# Fitting a beta-sheet minibinder to a Kushneria DUF3077 protein

The target is a DUF3077 domain-containing protein from Kushneria, possibly just one domain of it. The site is a helical surface where hydrophobic side chains sit among charged ones.

Target sequence: MSHDIPLTTNVRHDVPVLVIRADADFQNLHDCAGRRLTAAKEMLFSIASVGIERAVAAEGRDLASIANAAYLLLEDADDMLLAIGRAHTREVADAREVRRG

The starting binder has 73 residues and lays its beta strands across those helices.

Starting sequence: SFFFFFFFFFGYNLFIFIDDDDNFLIFIKREKGMKLVTLQFPFDDDTNIYVTLEKTDDKLTLTIERKKKDDDD

This is the structural model for those sequences.
Amino acid sequence: MSHDIPLTTNVRHDVPVLVIRADADFQNLHDCAGRRLTAAKEMLFSIASVGIERAVAAEGRDLASIANAAYLLLEDADDMLLAIGRAHTREVADAREVRRG
Amino acid sequence: SFFFFFFFFFGYNLFIFIDDDDNFLIFIKREKGMKLVTLQFPFDDDTNIYVTLEKTDDKLTLTIERKKKDDDD
């Protein structure tokens, strides 16, 4: 009945490899998104703290690779945060069925 | 510890506050063909670091700025 949600970061829209499971619960979605947000935050802060004043020596390829890694983390986290509303609704419905059983 | 709130409106804006690190902000703006993510970090008493990632169909742009905090005086 529920369908897996393909991640935005898939290469081909018609052949998704990475999905959010249809049965992913609220807490797991929150924790997975938070982990990605924290990783992106720490990576970008480290670069920003060193980069403006000292990263003149850093190569453009290195910055592009880091930007791409941060983008992937942030896109995946955004997809997970959007999925939270659906997981919350399902968990409320499931709790009602358990009480009736 | 993370906490966040969704703000769904016709603009599809998402605001995320990270409580443990002194008002770290993530702002996500979505438009047709473009996504903009801005991260705001405290740097010192007077300044923040702003990191912006802008994704369009063909391009990913990273911008890093150290700017004074809100200067409303």
């Amino acid at each position: 009945m529920s369908h897996d949600i393909p991640l935005t970061t898939n290469v081909r829209h018609d052949v998704p490899v990475l999905v959010i499971r249809a049965d992913a619960d609220f807490q797991n979605l929150h924790d997975c998104a938070g982990r990605r947000l924290t990783a992106a935050k720490e990576m970008l802060f480290s670069i920003a703290s060193v980069g403006i004043e000292r990263a003149v020596a850093a190569e453009g390829r290195d910055l592009a690779s880091i930007a791409n890694a941060a983008y992937l983390l942030l896109e995946d986290a955004d997809d997970m945060l959007l999925a939270i509303g659906r997981a919350h609704t399902r968990e409320v419905a499931d709790a009602r069925e358990v009480r009736r059983g | 510890s993370f906490f966040f709130f969704f703000f769904f409106f016709f603009g599809y804006n998402l605001f995320i506050f990270i409580d443990d690190d002194d008002n770290f902000l993530i702002f996500i703006k979505r438009e047709k063909g473009m996504k903009l993510v801005t991260l705001q970090f405290p740097f010192d008493d007077d300044t923040n670091i702003y990191v912006t990632l802008e994704k369009t169909d063909d391009k990913l742009t990273l911008t890093i700025e150290r700017k004074k905090k809100d200067d409303d005086d």

All structures and binding outcomes here are computed, and none has been checked by experiment. Every swap is made in the binder, and each variant is compared with the template, the best design up to that point.

## The middle strands

I16E is predicted to leave binding about as it is. Neither isoleucine nor glutamate at this strand 2 position touches the target steadily, so there is apparently little to gain or lose. The template keeps Ile16.

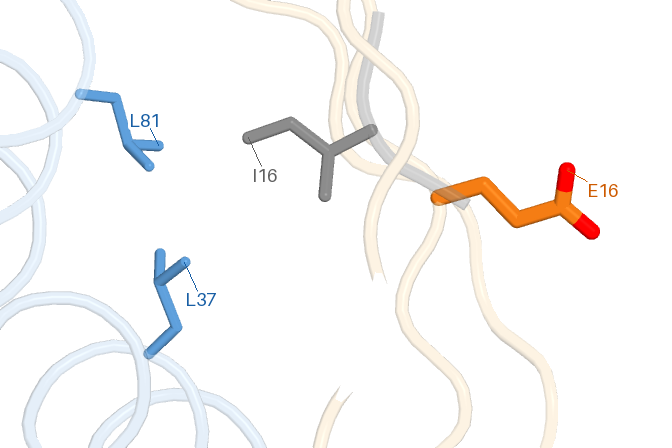
I16E near target Leu37 and Leu81, with the old side chain gray, the new one orange and target residues blue. The close-ups each come from a single predicted structure, whose polar contacts are dashed; the text goes by what most predictions agree on, which may be fewer bonds.

With L14V and F24V in place, predicted binding falls. Binder Leu14, on strand 2, has no steady contact, while Phe24 on strand 3 rests against target Lys41. The variant has no reliable pose to inspect, so the cause is unclear, and both swaps are dropped.

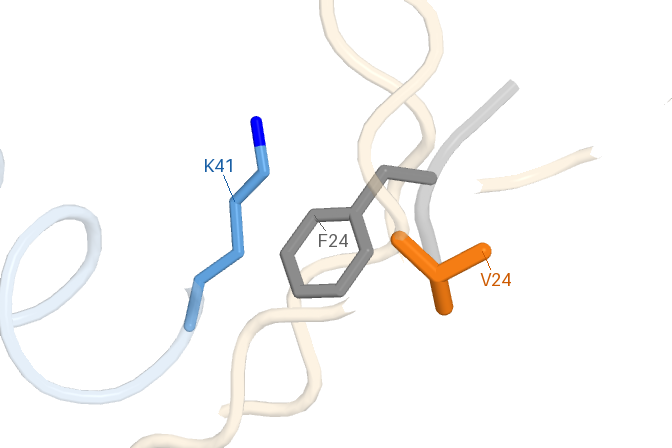
F24V beside target Lys41, with the variant laid onto the earlier pose.

Between the template and the L36I plus V37I variant, the better predicted binder is the variant. On strand 4, binder position 36 stays off the target, but where Val37 only grazes target Leu74, Ile37 packs against both Leu74 and Tyr71. The extra carbon plausibly fills out this hydrophobic patch, though neither swap is tested alone. Both enter the template.

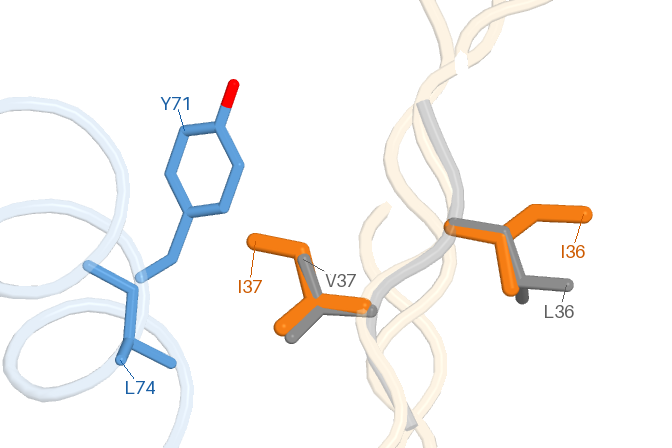
V37I and L36I with target Tyr71 and Leu74.

K55I weakens modelled binding. Binder Lys55, on strand 5, lies against target Tyr71. Isoleucine keeps that contact and adds Glu75, while binder Leu53 trades target Ala67 for Tyr71. A lysine probably suits this spot because it offers a carbon chain to the ring and a positive charge near the glutamate. Lys55 stays.

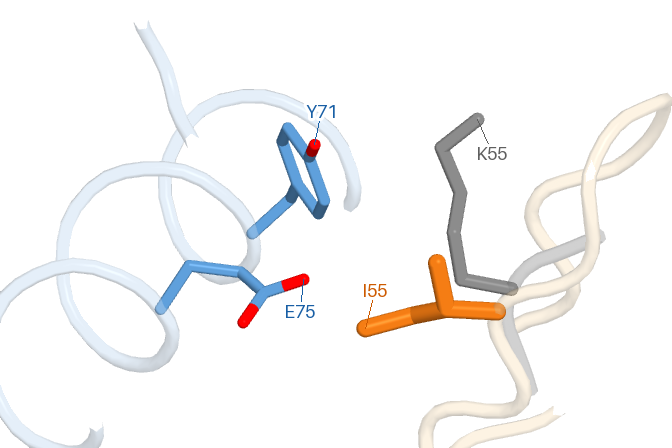
K55I with target Tyr71 and Glu75.

With F24T in place, predicted binding rises. Threonine packs against target Lys41 just as phenylalanine does. Binder Leu39 now reaches that lysine too, and Phe2 gains target His30, while Phe6 loses target Leu81. A small polar group may suit the lysine's surroundings, but small size is no guarantee, given the earlier variant containing valine. Thr24 is carried forward.

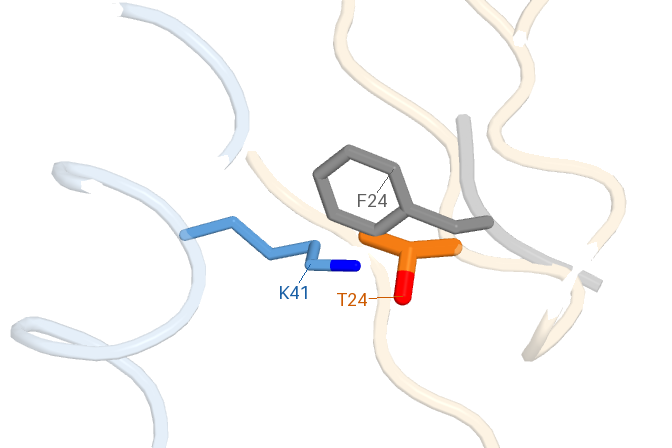
F24T against target Lys41.

## The first strand and its neighbours

Set against the template, the F2S plus F4Y variant is the better predicted binder. Binder Phe2 gives up target His30 and Gly34, Phe4 gives up His30 and Leu81, and neither replacement makes steady contact. Instead, binder Phe3 moves onto target His30, Gly34 and Leu37, while binder Ile26 loses its packing on Leu37. Strand 1 seems to reseat itself with different rings facing the target. The pair is kept.

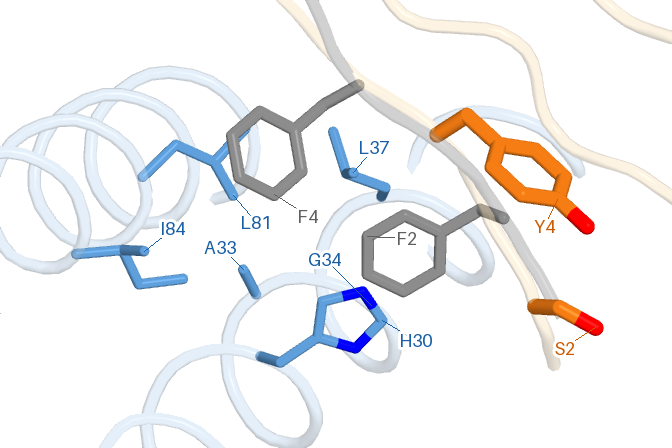
F2S and F4Y with target His30, Ala33, Gly34, Leu37, Leu81 and Ile84.

F3V with I26A weakens predicted binding sharply. Binder Phe3 spans target His30, Ala33, Gly34, Leu37 and Leu81, whereas valine only brushes His30. On strand 3, alanine loses the faint contact of Ile26 with target Leu37, and binder Phe5, Ile16 and Ile18 also shed contacts. The lost ring is the likelier cause, since alanine and glycine leave room on a helix for a large side chain. Neither swap is kept.

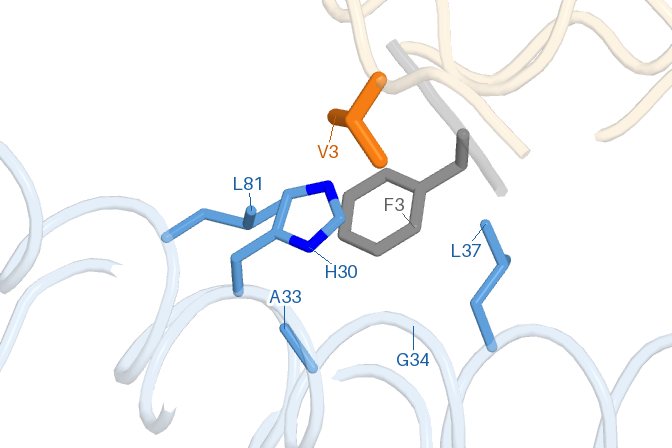
F3V with target His30, Ala33, Gly34, Leu37 and Leu81.

With I18L and I26E in place, modelled binding falls steeply, and no dependable pose emerges. In the template, binder Ile18 on strand 2 packs against target Leu37 and Lys41, with Ile26 at the edge of Leu37. A charge beside that leucine could be costly, as could losing beta-branched residues that favor strands. The two swaps cannot be separated, and both are dropped.

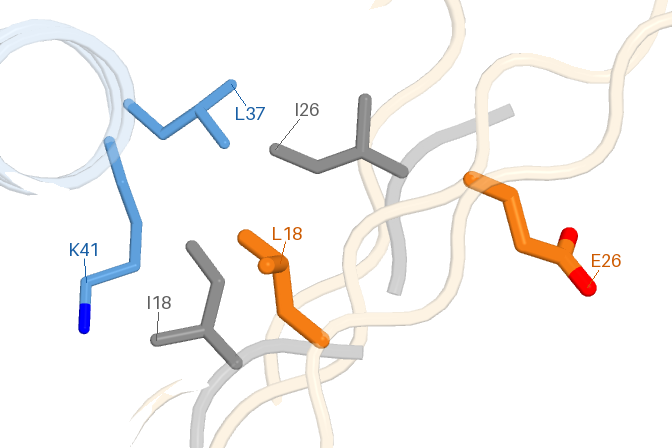
I18L and I26E near target Leu37 and Lys41.

Of the template and the F3T plus F5N variant, the template is expected to bind better. Binder Phe3 loses its broad footprint, with threonine just reaching target Thr38. Phe5 covers target Leu81 and Ile84, but asparagine only skims His30 and Gly34, and binder Phe7 slides from target Leu82 to Ile84. Small polar groups appear to be poor cover for this hydrophobic surface, so both rings stay.

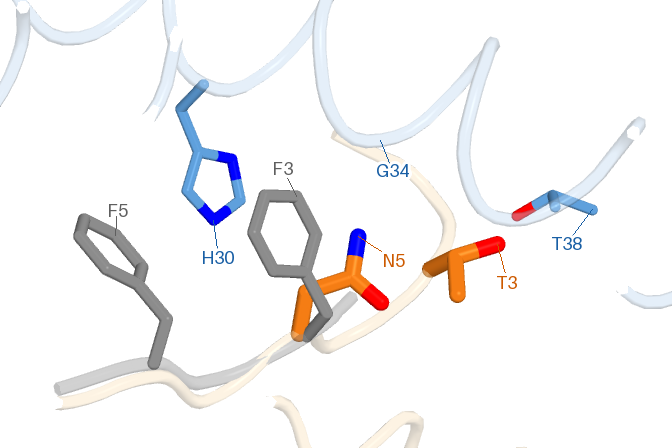
F3T and F5N with target His30, Gly34 and Thr38, the old binder laid onto the new pose.

## Around strands 2 and 4

Together, F15V, F43Y, T56K and D73N strengthen predicted binding. Binder positions 15, 56 and 73 make no steady target contact before or after. On strand 4, Tyr43 packs against target Ile52, a contact Phe43 lacks. Tyrosine can cover a hydrophobic side chain while leaving its hydroxyl in water, which may help, but no swap earns the credit alone. All four join the template.

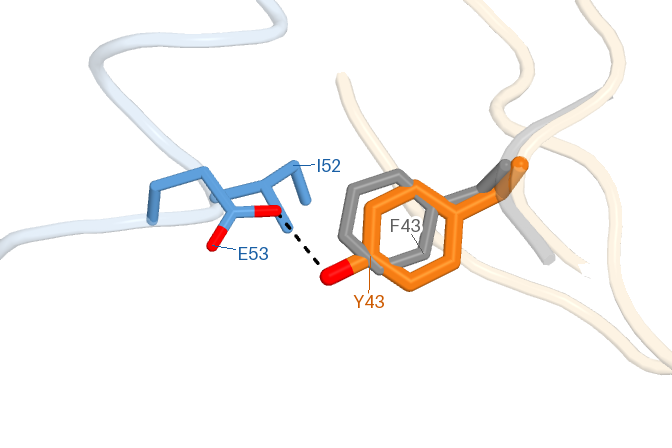
F43Y with target Ile52 and Glu53.

With I18D and K59D in place, predicted binding drops. Binder position 59, on strand 6, stays clear of the target, but Asp18 loses the packing of Ile18 on target Leu37 and Lys41. Strand 2 rearranges: binder Leu14 and Ile16 lose their contacts, and Val15 and Phe17 take over target Leu37. Aspartate is probably a poor partner for that leucine, even with a lysine nearby. The template stands.

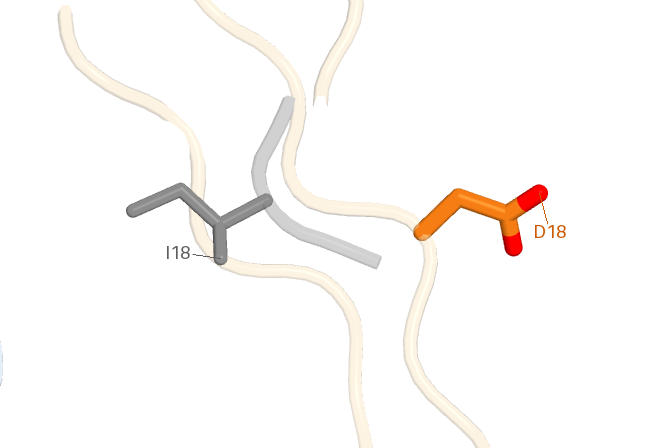
I18D, with the old binder laid onto the new pose and no target residue close enough to draw.

Between the template and the N13T plus L14V variant, neither is clearly the better predicted binder. Binder Asn13 has no steady contact, but Thr13 hydrogen bonds to target Asp78, while Val14 loses the contact of Leu14 with target Leu81. The pose shifts, with binder Tyr4 engaging target His30 and Gly34 in place of Phe3. Gains and losses may cancel, and the template is unchanged.

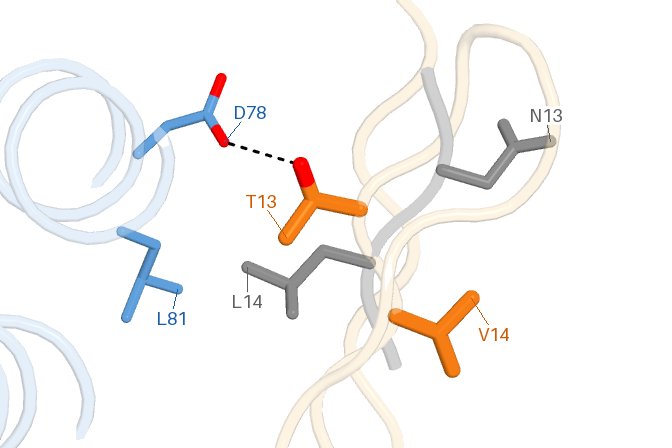
N13T and L14V with target Asp78 and Leu81, the old binder laid onto the new pose.

N13T with K59D leaves predicted binding about where it is. Neither binder position touches the target steadily, before or after, and neither swap is kept. Since K59D is tolerated here, I18D looks like the reason for the earlier drop.

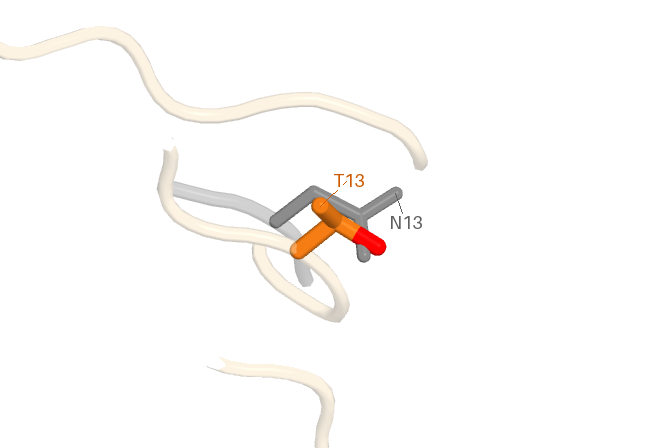
N13T, with no target residue close enough to draw.

## The sheet's edges and the loop near target Lys41

With F7Y, I37V, Y43V and L60A in place, modelled binding falls a long way. Binder Tyr7 keeps target Leu81 but trades Leu82 for Ile84. Val37 loses target Tyr71, Val43 loses Ile52, and Ala60 on strand 6 keeps Ala67 and Asn68 but also loses Tyr71. Binder Phe3 slips as well. Trimming several side chains at once probably leaves gaps, especially around the target tyrosine, though the blame cannot be divided. All are dropped.

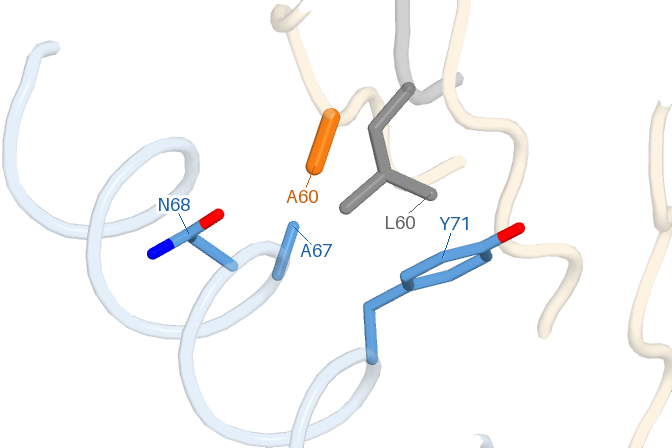
L60A with target Ala67, Asn68 and Tyr71.

Of the template and the D22N plus L39M variant, the template is by far the better predicted binder. Binder Asp22, in a loop, forms a salt bridge with target Lys41, which neutral asparagine hardly reaches. On strand 4, Met39 adds target Ala40 and Leu74 to the Lys41 and Leu44 contacts of Leu39, yet binder Phe3 and Phe5 lose target Leu81. The missing charge, a longer side chain disturbing the fit, or both could be responsible. Neither swap is kept.

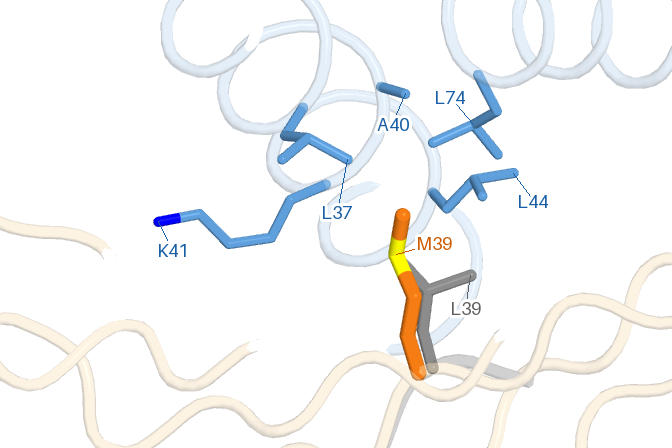
L39M with target Leu37, Ala40, Lys41, Leu44 and Leu74.

N13T alone makes no real difference to predicted binding. Neither side chain contacts the target steadily, so the hydrogen bond to target Asp78 seen earlier seems to depend on the shifted pose. Binder Asn13 stays.

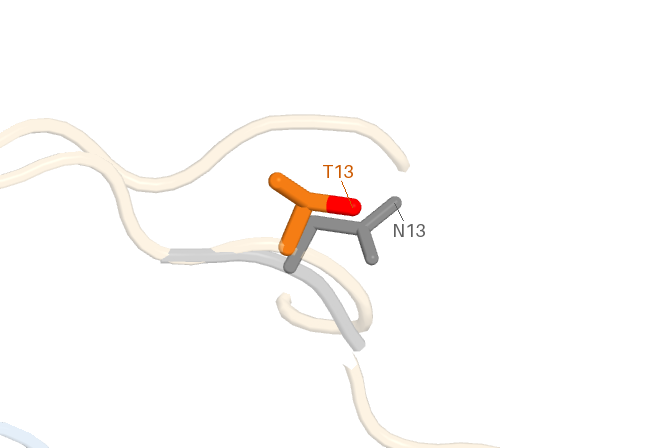
N13T on its own, with no target residue near enough to draw.

With F5S and F7Y in place, predicted binding declines. Binder Phe5 covers target Leu81 and Ile84, and Phe7 covers Leu81 and Leu82, but neither replacement holds a steady contact. Binder Ile26 gains packing on target Leu37, apparently too little to make up for the uncovered patch. Both phenylalanines stay.

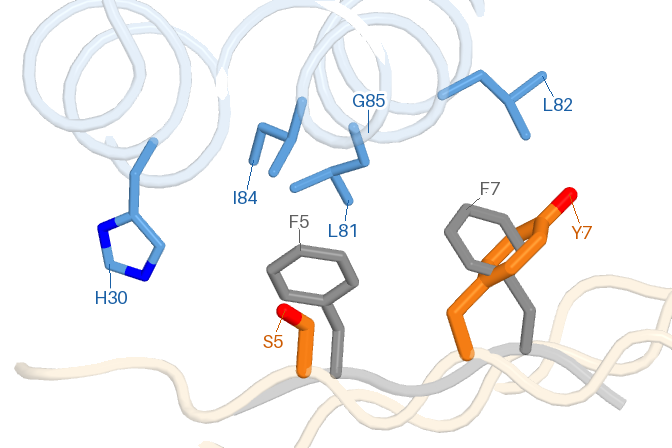
F5S and F7Y with target His30, Leu81, Leu82, Ile84 and Gly85.

Comparing the template with the D20G variant, neither comes out ahead in predicted binding. Glycine removes the salt bridge from binder loop residue Asp20 to target Lys41, while binder Phe41 gains target Leu44. Binder Asp22 may be enough to pair the lysine. The template keeps Asp20.

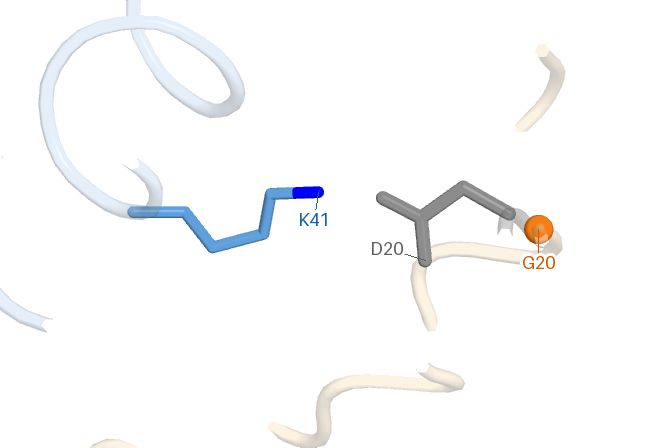
D20G beside target Lys41.

## The whole interface

The best design carries F2S, F4Y, F15V, F24T, L36I, V37I, F43Y, T56K and D73N. It is predicted to bind far better than the start, with a confidently modelled interface.

Final sequence: SSFYFFFFFFGYNLVIFIDDDDNTLIFIKREKGMKIITLQFPYDDDTNIYVTLEKKDDKLTLTIERKKKDDDN

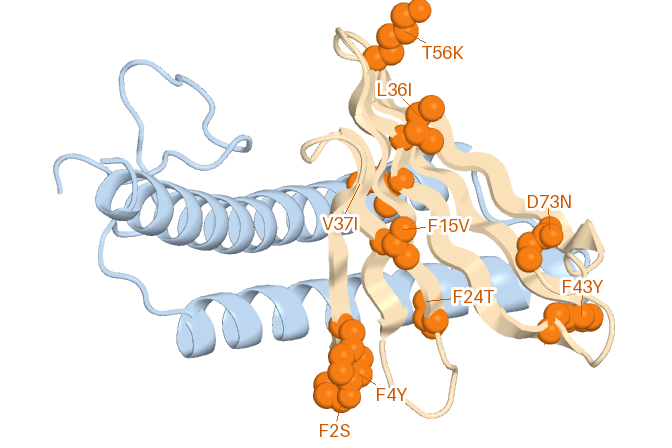
The final complex, with the target pale blue, the binder pale orange and side chains that differ from the start as orange spheres.

The predictions favor large hydrophobic side chains on strand 1: binder Phe3 over target His30 to Leu37, and Phe5 and Phe7 around target Leu81. They also favor binder Ile18 on target Leu37, Ile37 and Leu60 against target Tyr71, and Tyr43 on target Ile52, although this evidence comes from combined swaps.

Single swaps support binder Thr24 over phenylalanine beside target Lys41, and binder Lys55 over isoleucine near target Tyr71 and Glu75. Opposite charges complete the modelled interface, with binder Asp22 and the apparently dispensable Asp20 at target Lys41, and binder Arg30 and Lys35, both untested, at the target's Glu75 and Asp78 patch.

The predictions argue against shrinking the contacting rings on strand 1, putting acids at binder positions 18 or 26 beside target Leu37, and thinning the packing around target Tyr71. They also caution against choosing a side chain simply because it touches more of the target.